Mutating a minibinder against a CheW-like domain

The target is a CheW-like domain-containing protein from Armatimonadota.

Target sequence: MADNKYVIFKLGSERYGLPIESVERILPAQAVTKIPKTPKMLLGVFELRGTTIPTIDARIRFEMPEVDDSRNFVVILTDAGRCALRVDYVDGIQTFDEEQVDEKTSILEDRNDEMLAGIGKDGDVLTVLLNPSHVVPKNLKGKIAAAA

Starting binder sequence: RREEFREILRRLVANPEGRERLAQLRPEFRRAGMADEIVDRLMTFLIDFAISPDEEDFEEAFDELMDVAGEMDSDEYRHFFNLLRELLEEVEQ

The predicted pose of the binder on its target:
């Protein structure tokens, strides 16, 4: 694993991390073209250098209340193709060494959520570390791939 | 002055330590008293530089960054420029 670096983003007071190698771009949030008859969390698509990028709202994906002032898109590489995650904002990049990461196993049991890879610890500050291959729900992977 | 920003940022982005340092500037901007909205917009592009050193990505992000800089008052603008120049000096020592 290259350097244990994570892109840190916020949803409300909650901190989340994505492995830096899975993140392609950080963009300002922008308007997207809606796709009819899709779940609410799939906001639509936008173009990035000639490629169509589907966009998922992180708060809806994580079952959090929606806001109207999300500031960033995080473009990630997934097994379904490229997609953007709309987030409140990107806070920065942080390294979590192995001793700073509490993997998800014994405390929460493996049945909780495949999206969670672990918890990064920096003193009292906790960051939820995400598995990028599970950020896109299974039922949307076909639509993500078709839009790309 | 725009060309001076471009040259400083291009040199910082060409250096892995420079990219890392750019992504960590949020506390410096807050200590300088910059408005949160301005800081959040600056950091979007500074973090993007740290992630993607692609030349076309740089030019697109640089143009957007300079639009944010154009909205700053003269004290904020001078502080931002001086901070980047000082950072470049540290990285290239």
């Amino acid at each position: 694993m290259a350097d244990n670096k994570y892109v840190i983003f916020k949803l409300g007071s909650e901190r989340y991390g994505l492995p830096i190698e899975s993140v392609e771009r950080i963009l300002p949030a922008q308007a997207v073209t809606k796709i009819p008859k899709t779940p609410k969390m799939l906001l639509g698509v936008f173009e990035l250098r000639g490629t169509t990028i589907p966009t998922i709202d992180a708060r809806i994906r994580f079952e959090m209340p929606e806001v109207d002032d999300s500031r960033n898109f995080v473009v990630i590489l997934t097994d379904a193709g490229r997609c953007a995650l709309r987030v409140d904002y990107v806070d920065g990049i942080q390294t979590f060494d192995e001793e700073q990461v509490d993997e998800k196993t014994s405390i929460l049991e493996d049945r909780n959520d495949e999206m969670l890879a672990g918890i990064g610890k920096d003193g009292d500050v906790l960051t939820v570390l995400l598995n990028p291959s599970h950020v896109v729900p299974k039922n949307l992977k076909g639509k993500i791939a078709a839009a790309a | 002055r725009r060309e001076e920003f471009r040259e400083i940022l291009r040199r910082l982005v060409a250096n892995p330590e420079g990219r890392e340092r750019l992504a960590q500037l949020r506390p410096e901007f807050r200590r300088a008293g910059m408005a949160d909205e301005i800081v959040d917009r600056l950091m979007t592009f500074l973090i993007d530089f740290a992630i993607s050193p692609d030349e076309e990505d740089f030019e697109e992000a640089f143009d957007e960054l300079m639009d944010v800089a154009g909205e700053m008052d003269s004290d904020e603008y001078r502080h931002f420029f001086n901070l980047l120049r000082e950072l470049l000096e540290e990285v290239e020592q």

Nothing here was measured at the bench; every structure and every effect on binding is a computed prediction.

The first candidate carries p.Glu37Gln in the binder's third helix, where the glutamate only grazes the target's Arg71. Does this do anything to predicted binding? Not really, it is neutral. Gln37 finds no lasting partner, and so faint a contact probably had little to contribute. The starting design remains the incumbent.

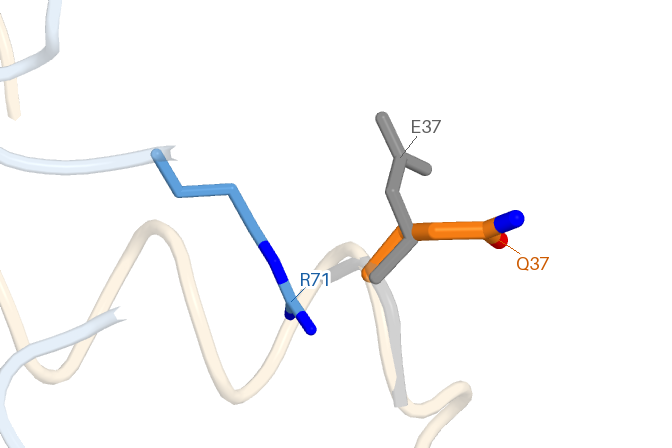
The p.Glu37Gln site beside Arg71, with the old side chain in gray, the new one in orange and target residues in blue. These views use one predicted model apiece and draw its polar contacts as dashes; the description keeps to bonds found in a majority of the models.

One helical turn along, the binder's Asp40 also brushes the target's Arg71. If you tried p.Asp40Asn, what outcome would you anticipate? An improvement in predicted binding. Asn40 rests against Arg71, and the binder's Glu37 gains a salt bridge to that arginine. A neutral amide of the same size may settle more easily in this acidic stretch of helix. This candidate becomes the incumbent.

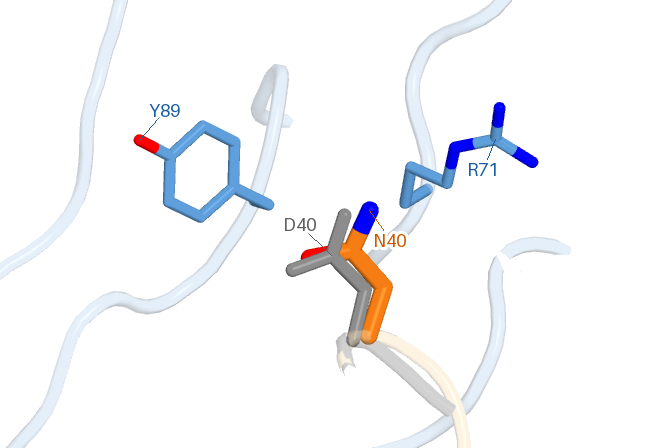
The p.Asp40Asn mutation with the target's Arg71 and Tyr89.

Asp48, in the same binder helix, lies against Arg25 and Ile26 on a target strand, forming a salt bridge with the first and a hydrogen bond to the backbone of the second. Does p.Asp48Glu leave binding intact? No, it is predicted to impair it. Glu48 keeps both polar bonds but no longer nestles against Ile26, and the binder's Asp54 loses its salt bridge to the target's Arg49. The extra methylene probably spoils a close fit, and the mutation is dropped.

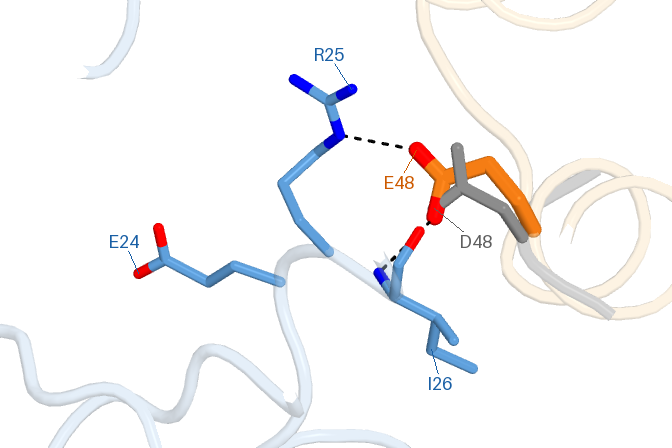
The p.Asp48Glu mutation with the target's Glu24, Arg25 and Ile26.

Near the end of that helix, the binder's Ala50 skims the target's Ile93, while Ile51 sits against the target's Ile20, Val23, Arg25 and Ile26. Should the pair p.Ala50Ser and p.Ile51Val be avoided? Not necessarily; modelled binding is about the same. Val51 keeps the same partners, and Ser50 lightly touches the target's Ile20 and Ile93. A smaller branched side chain seems sufficient for this largely hydrophobic patch, but the incumbent stays.

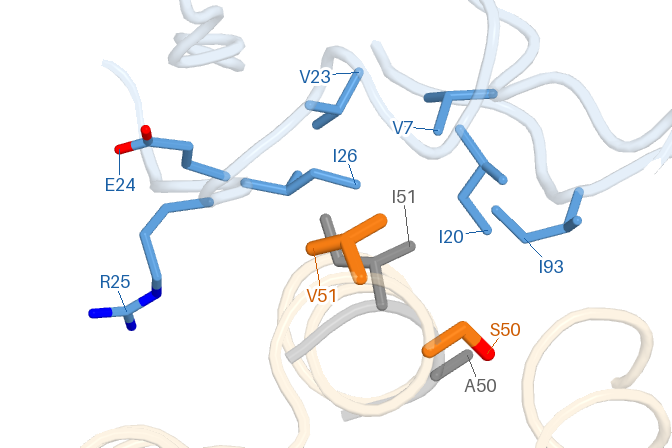
The p.Ala50Ser and p.Ile51Val mutations amid target residues including Ile20, Val23, Ile26 and Ile93.

The binder's Ile47 leans on a target strand at Val90, Gly92 and Ile93. Does p.Ile47Val render the binder less effective? No, it is predicted to be about equally effective. Val47 holds those contacts and adds the target's Ile26, while the binder's Ala23 gains a backbone hydrogen bond with Ile93. Valine apparently preserves the nonpolar surface that matters, though the additions are not enough to displace the incumbent.

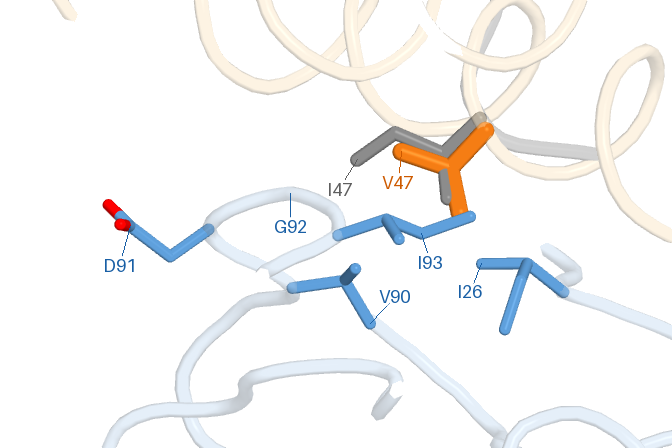
The p.Ile47Val mutation with the target's Ile26 and the strand from Val90 to Ile93.

In the loop after the third helix, the binder's Glu56 lies along the target's Arg49 and forms a salt bridge with it. Does p.Glu56Asp make any difference? Not really, computed binding hardly moves. Asp56 gives up the close packing but keeps the salt bridge, suggesting that side-chain length matters little here. The incumbent is unchanged.

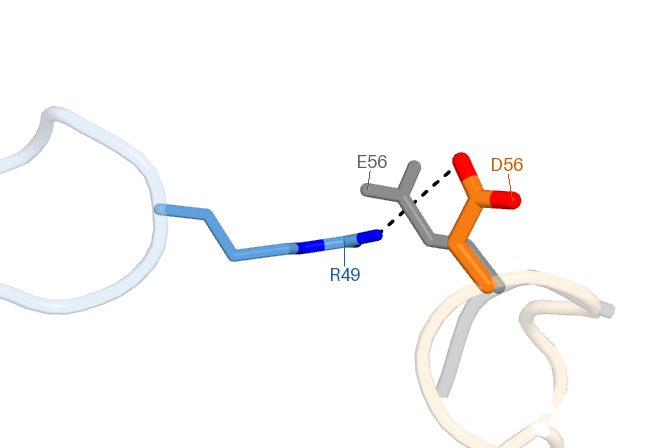
The p.Glu56Asp mutation beside the target's Arg49.

The incumbent's Asn40 rests against the target's Arg71. What would you expect from p.Asn40Leu? A steep decline in predicted binding. The model cannot place this candidate on the target with confidence, so there are no reliable contacts to interpret. Leucine is similar in length but cannot hydrogen-bond through its side chain, which may suit it poorly to this spot beside an arginine. Asn40 is retained.

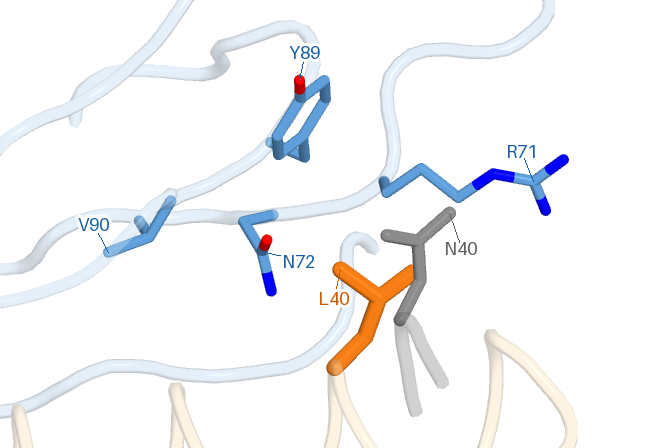
The p.Asn40Leu variant laid onto the earlier design's pose, with the target's Arg71, Asn72, Tyr89 and Val90.

Another candidate combines p.Asn40Trp with p.Thr44Trp. The binder's Asn40 contacts the target's Arg71, while Thr44 fits against the target's Ile26, Leu27 and Pro28 and hydrogen-bonds to Asn72. Does the pair leave binding intact? No, it severely impairs predicted binding, and no trustworthy arrangement of the complex emerges. Two bulky rings on one helix face plausibly leave no room for the target, although neither can be blamed individually. Both are discarded.

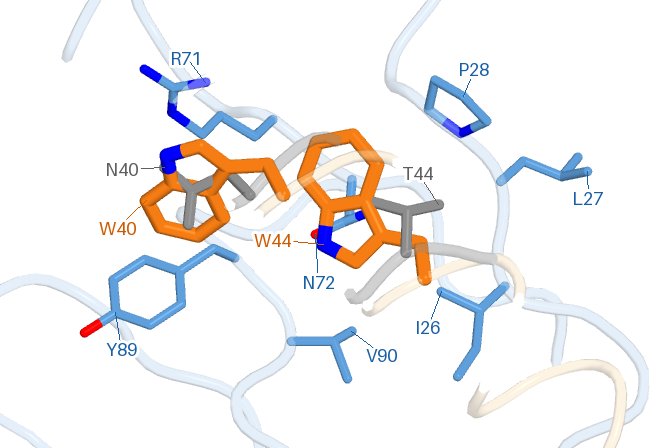
The p.Asn40Trp and p.Thr44Trp mutations with target residues including Ile26, Pro28, Arg71 and Asn72.

The binder's Asp48 pairs with the target's Arg25 and bonds to the backbone of Ile26. Should p.Asp48Pro be avoided? Yes, predicted binding drops. Pro48 makes only glancing contact with Ile26, and the binder's Asp54 and Glu56 both lose salt bridges to the target's Arg49. Proline has no polar side chain to offer the target's backbone and may also distort the helix. The incumbent stands.

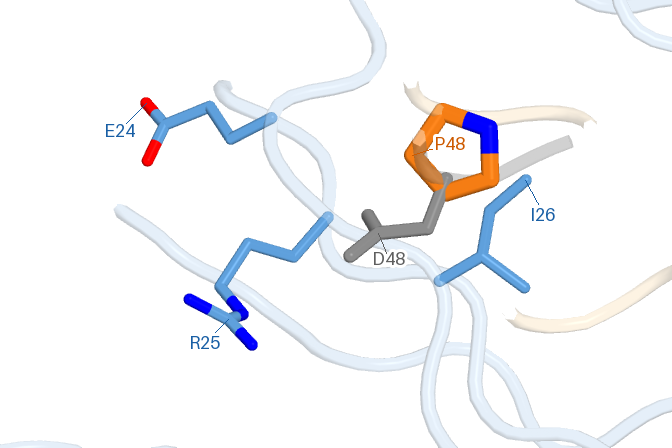
The p.Asp48Pro mutation with the target's Glu24, Arg25 and Ile26.

On the binder's second helix, Gln24 just reaches the target's Ile93. Does p.Gln24Ser make the binder less effective? No, the prediction is much the same. Ser24 has no consistent contact with the target, so this position probably lies at the fringe of the interface. The mutation is not carried forward.

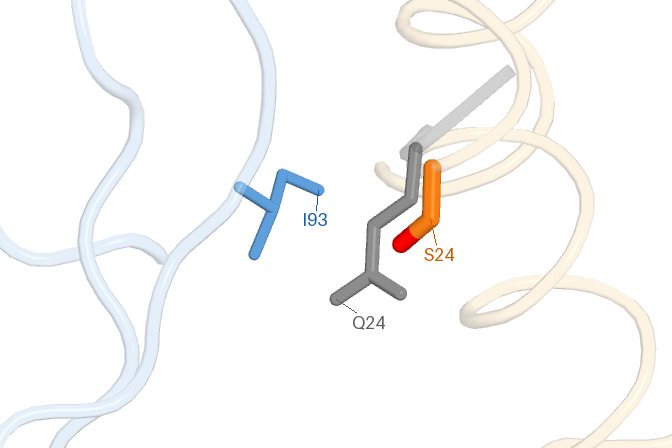
The p.Gln24Ser mutation near the target's Ile93.

The binder's Phe45 presses against the target's Pro28, and its loop residue Ser52 brushes the target's Glu24 and Arg25. Do p.Phe45Val and p.Ser52Glu together do anything to binding? Yes, they are predicted to weaken it. Val45 loses touch with the target, and Glu52 only grazes Glu24. The binder's Asp54 also loses its salt bridge to the target's Arg49. Removing the ring from the proline could be costly, as could placing two acids side by side, and this candidate cannot separate the two. Neither mutation is kept.

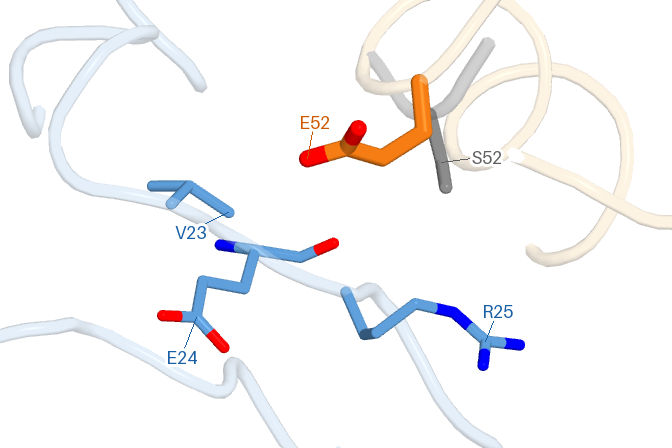
The p.Ser52Glu mutation with the target's Val23, Glu24 and Arg25.

In the binder's fourth helix, Glu60 forms a salt bridge with the target's Arg25. If you tried p.Glu60Met, what would you anticipate? Essentially no change in computed binding. Met60 lies against the target's Arg49 instead. Either the new packing compensates or the salt bridge was worth little, as is common for exposed charge pairs. The incumbent holds.

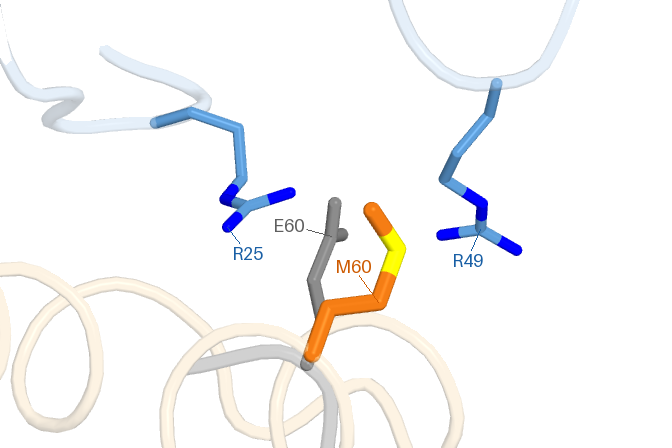
The p.Glu60Met mutation with the target's Arg25 and Arg49.

In the incumbent, Glu37 has a salt bridge to the target's Arg71, and Glu60 has one to the target's Arg25. Does combining p.Glu37Gln with p.Glu60Asp leave binding intact? Yes, the prediction is essentially untouched. Gln37 drifts out of steady contact, and Asp60 merely skims the target's Arg49. Both bridges vanish without evident cost, which suggests that neither is essential and that the earlier gain from Asn40 involves more than the Glu37 bridge. The incumbent again stays.

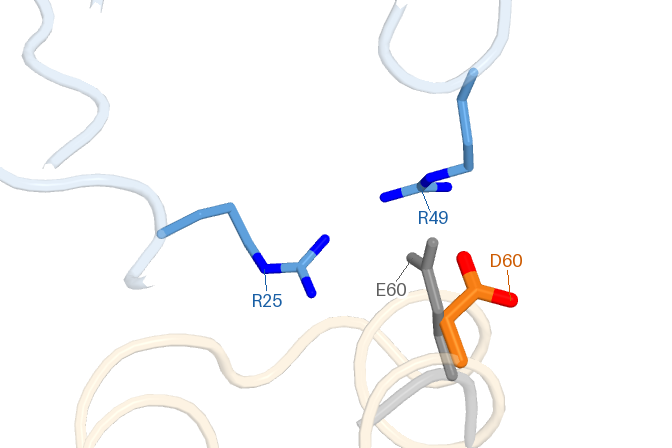
The p.Glu60Asp mutation with the target's Arg25 and Arg49.

The next candidate pairs p.Glu37Asp with p.Asp48Asn. The binder's Glu37 bridges to the target's Arg71, while Asp48 bridges to the target's Arg25 and both touches and hydrogen-bonds to Ile26. Should this pair be avoided? No, it boosts predicted binding. Asp37 keeps its salt bridge and now also packs against Arg71. Asn48 lets go of Arg25 but preserves the fit and backbone bond at Ile26. Elsewhere, the binder's Glu20 and Ala23 gain contacts with the target's Ile93, and Ile51 reaches the target's Val7, although Asp54 loses its bridge to Arg49. A short polar side chain at binder position 48 seems to matter more than a charge, but neither mutation can take the credit alone. Both join Asn40 in the new incumbent.

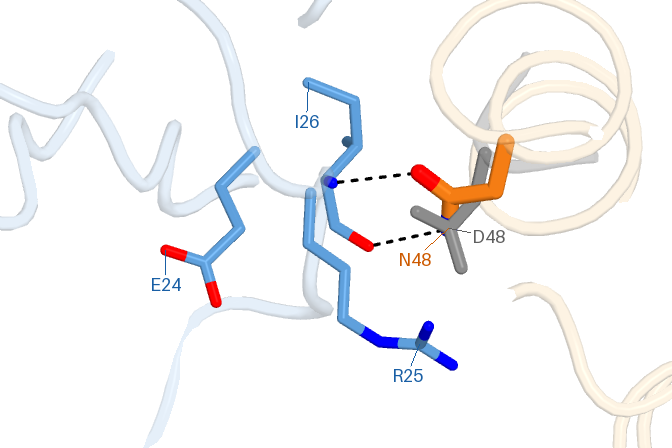
The p.Asp48Asn mutation with the target's Glu24, Arg25 and Ile26.

The binder's Thr44 sits against the target's Ile26, Leu27 and Pro28 and hydrogen-bonds to Asn72. Does p.Thr44Gly render the binder less effective? Yes, far less effective in the model. Gly44 retains only a faint touch on Ile26, and the neighbouring Phe45 comes away from Pro28. Glycine removes both the packing surface and the hydroxyl, and may loosen the helix too, so threonine probably serves as an anchor. Thr44 stays.

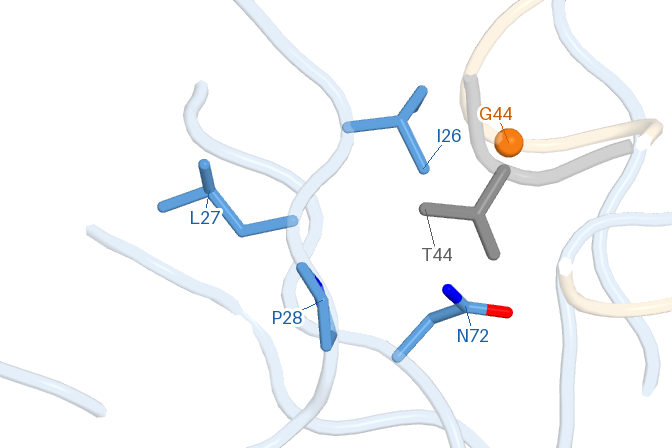
The p.Thr44Gly mutation with the target's Ile26, Leu27, Pro28 and Asn72.

The incumbent's Asn48 fits against the target's Ile26 and hydrogen-bonds to its backbone. Does p.Asn48Trp do anything to binding? Yes, it greatly weakens predicted binding. Trp48 lies on the target's Arg25 and loses Ile26, while the binder's Ala23 loses its backbone bond to the target's Ile93. New salt bridges from the binder's Asp57 and Glu60 do not compensate. The ring is probably too large for the site, and like glutamate and proline it forfeits the close fit against Ile26. The mutation is rejected.

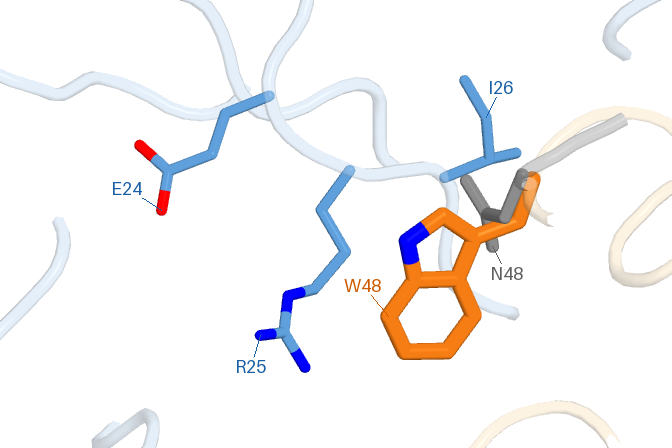
The p.Asn48Trp mutation with the target's Glu24, Arg25 and Ile26.

The best design overall carries p.Glu37Asp, p.Asp40Asn and p.Asp48Asn. It is predicted to bind better than the starting design, with a confidently modelled interface.

Final binder sequence: RREEFREILRRLVANPEGRERLAQLRPEFRRAGMADDIVNRLMTFLINFAISPDEEDFEEAFDELMDVAGEMDSDEYRHFFNLLRELLEEVEQ

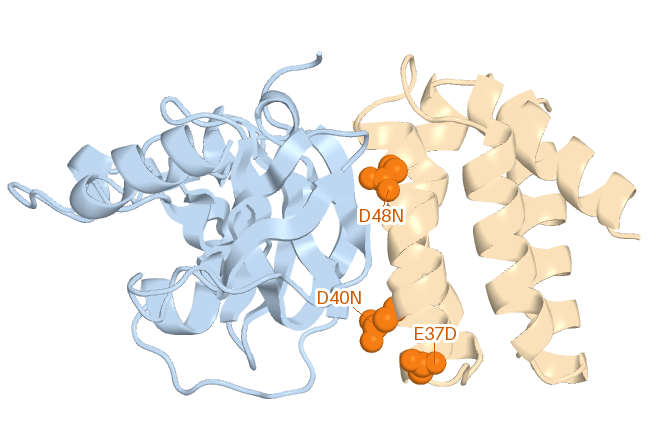
The whole final complex, with the target in pale blue, the binder in pale orange and side chains that differ from the start as orange spheres.

The predictions favor a binder whose third helix fits closely against the target strand from Ile26 to Pro28. They call for threonine at binder position 44, combining packing with a hydrogen bond to the target's Asn72, and a short polar residue at 48, asparagine or aspartate, to meet the backbone of Ile26. Asparagine is preferred at 40, near the target's Arg71, although it has no steady contact in the final model. The best design places aspartate at 37 beside that arginine.

Branched hydrophobic side chains suit binder positions 47 and 51, which face the target's Val90 and Gly92 and the patch around Ile20 and Val23, respectively. Phe45 on the target's Pro28 seems worth keeping, though it was never changed alone. The binder's Glu20, Ala23 and Arg26 engage the target strand from Tyr89 to Ile93, but their importance is untested. Binder positions 24, 56 and 60 tolerate the changes tried.

The predictions argue against leucine at binder position 40, glycine at 44, paired tryptophans at 40 and 44, and glutamate, proline or tryptophan at 48. They also discourage combining valine at 45 with glutamate at 52. Overall, they favor a snug fit and hydrogen bonds at the center of the interface over extra salt bridges at its rim.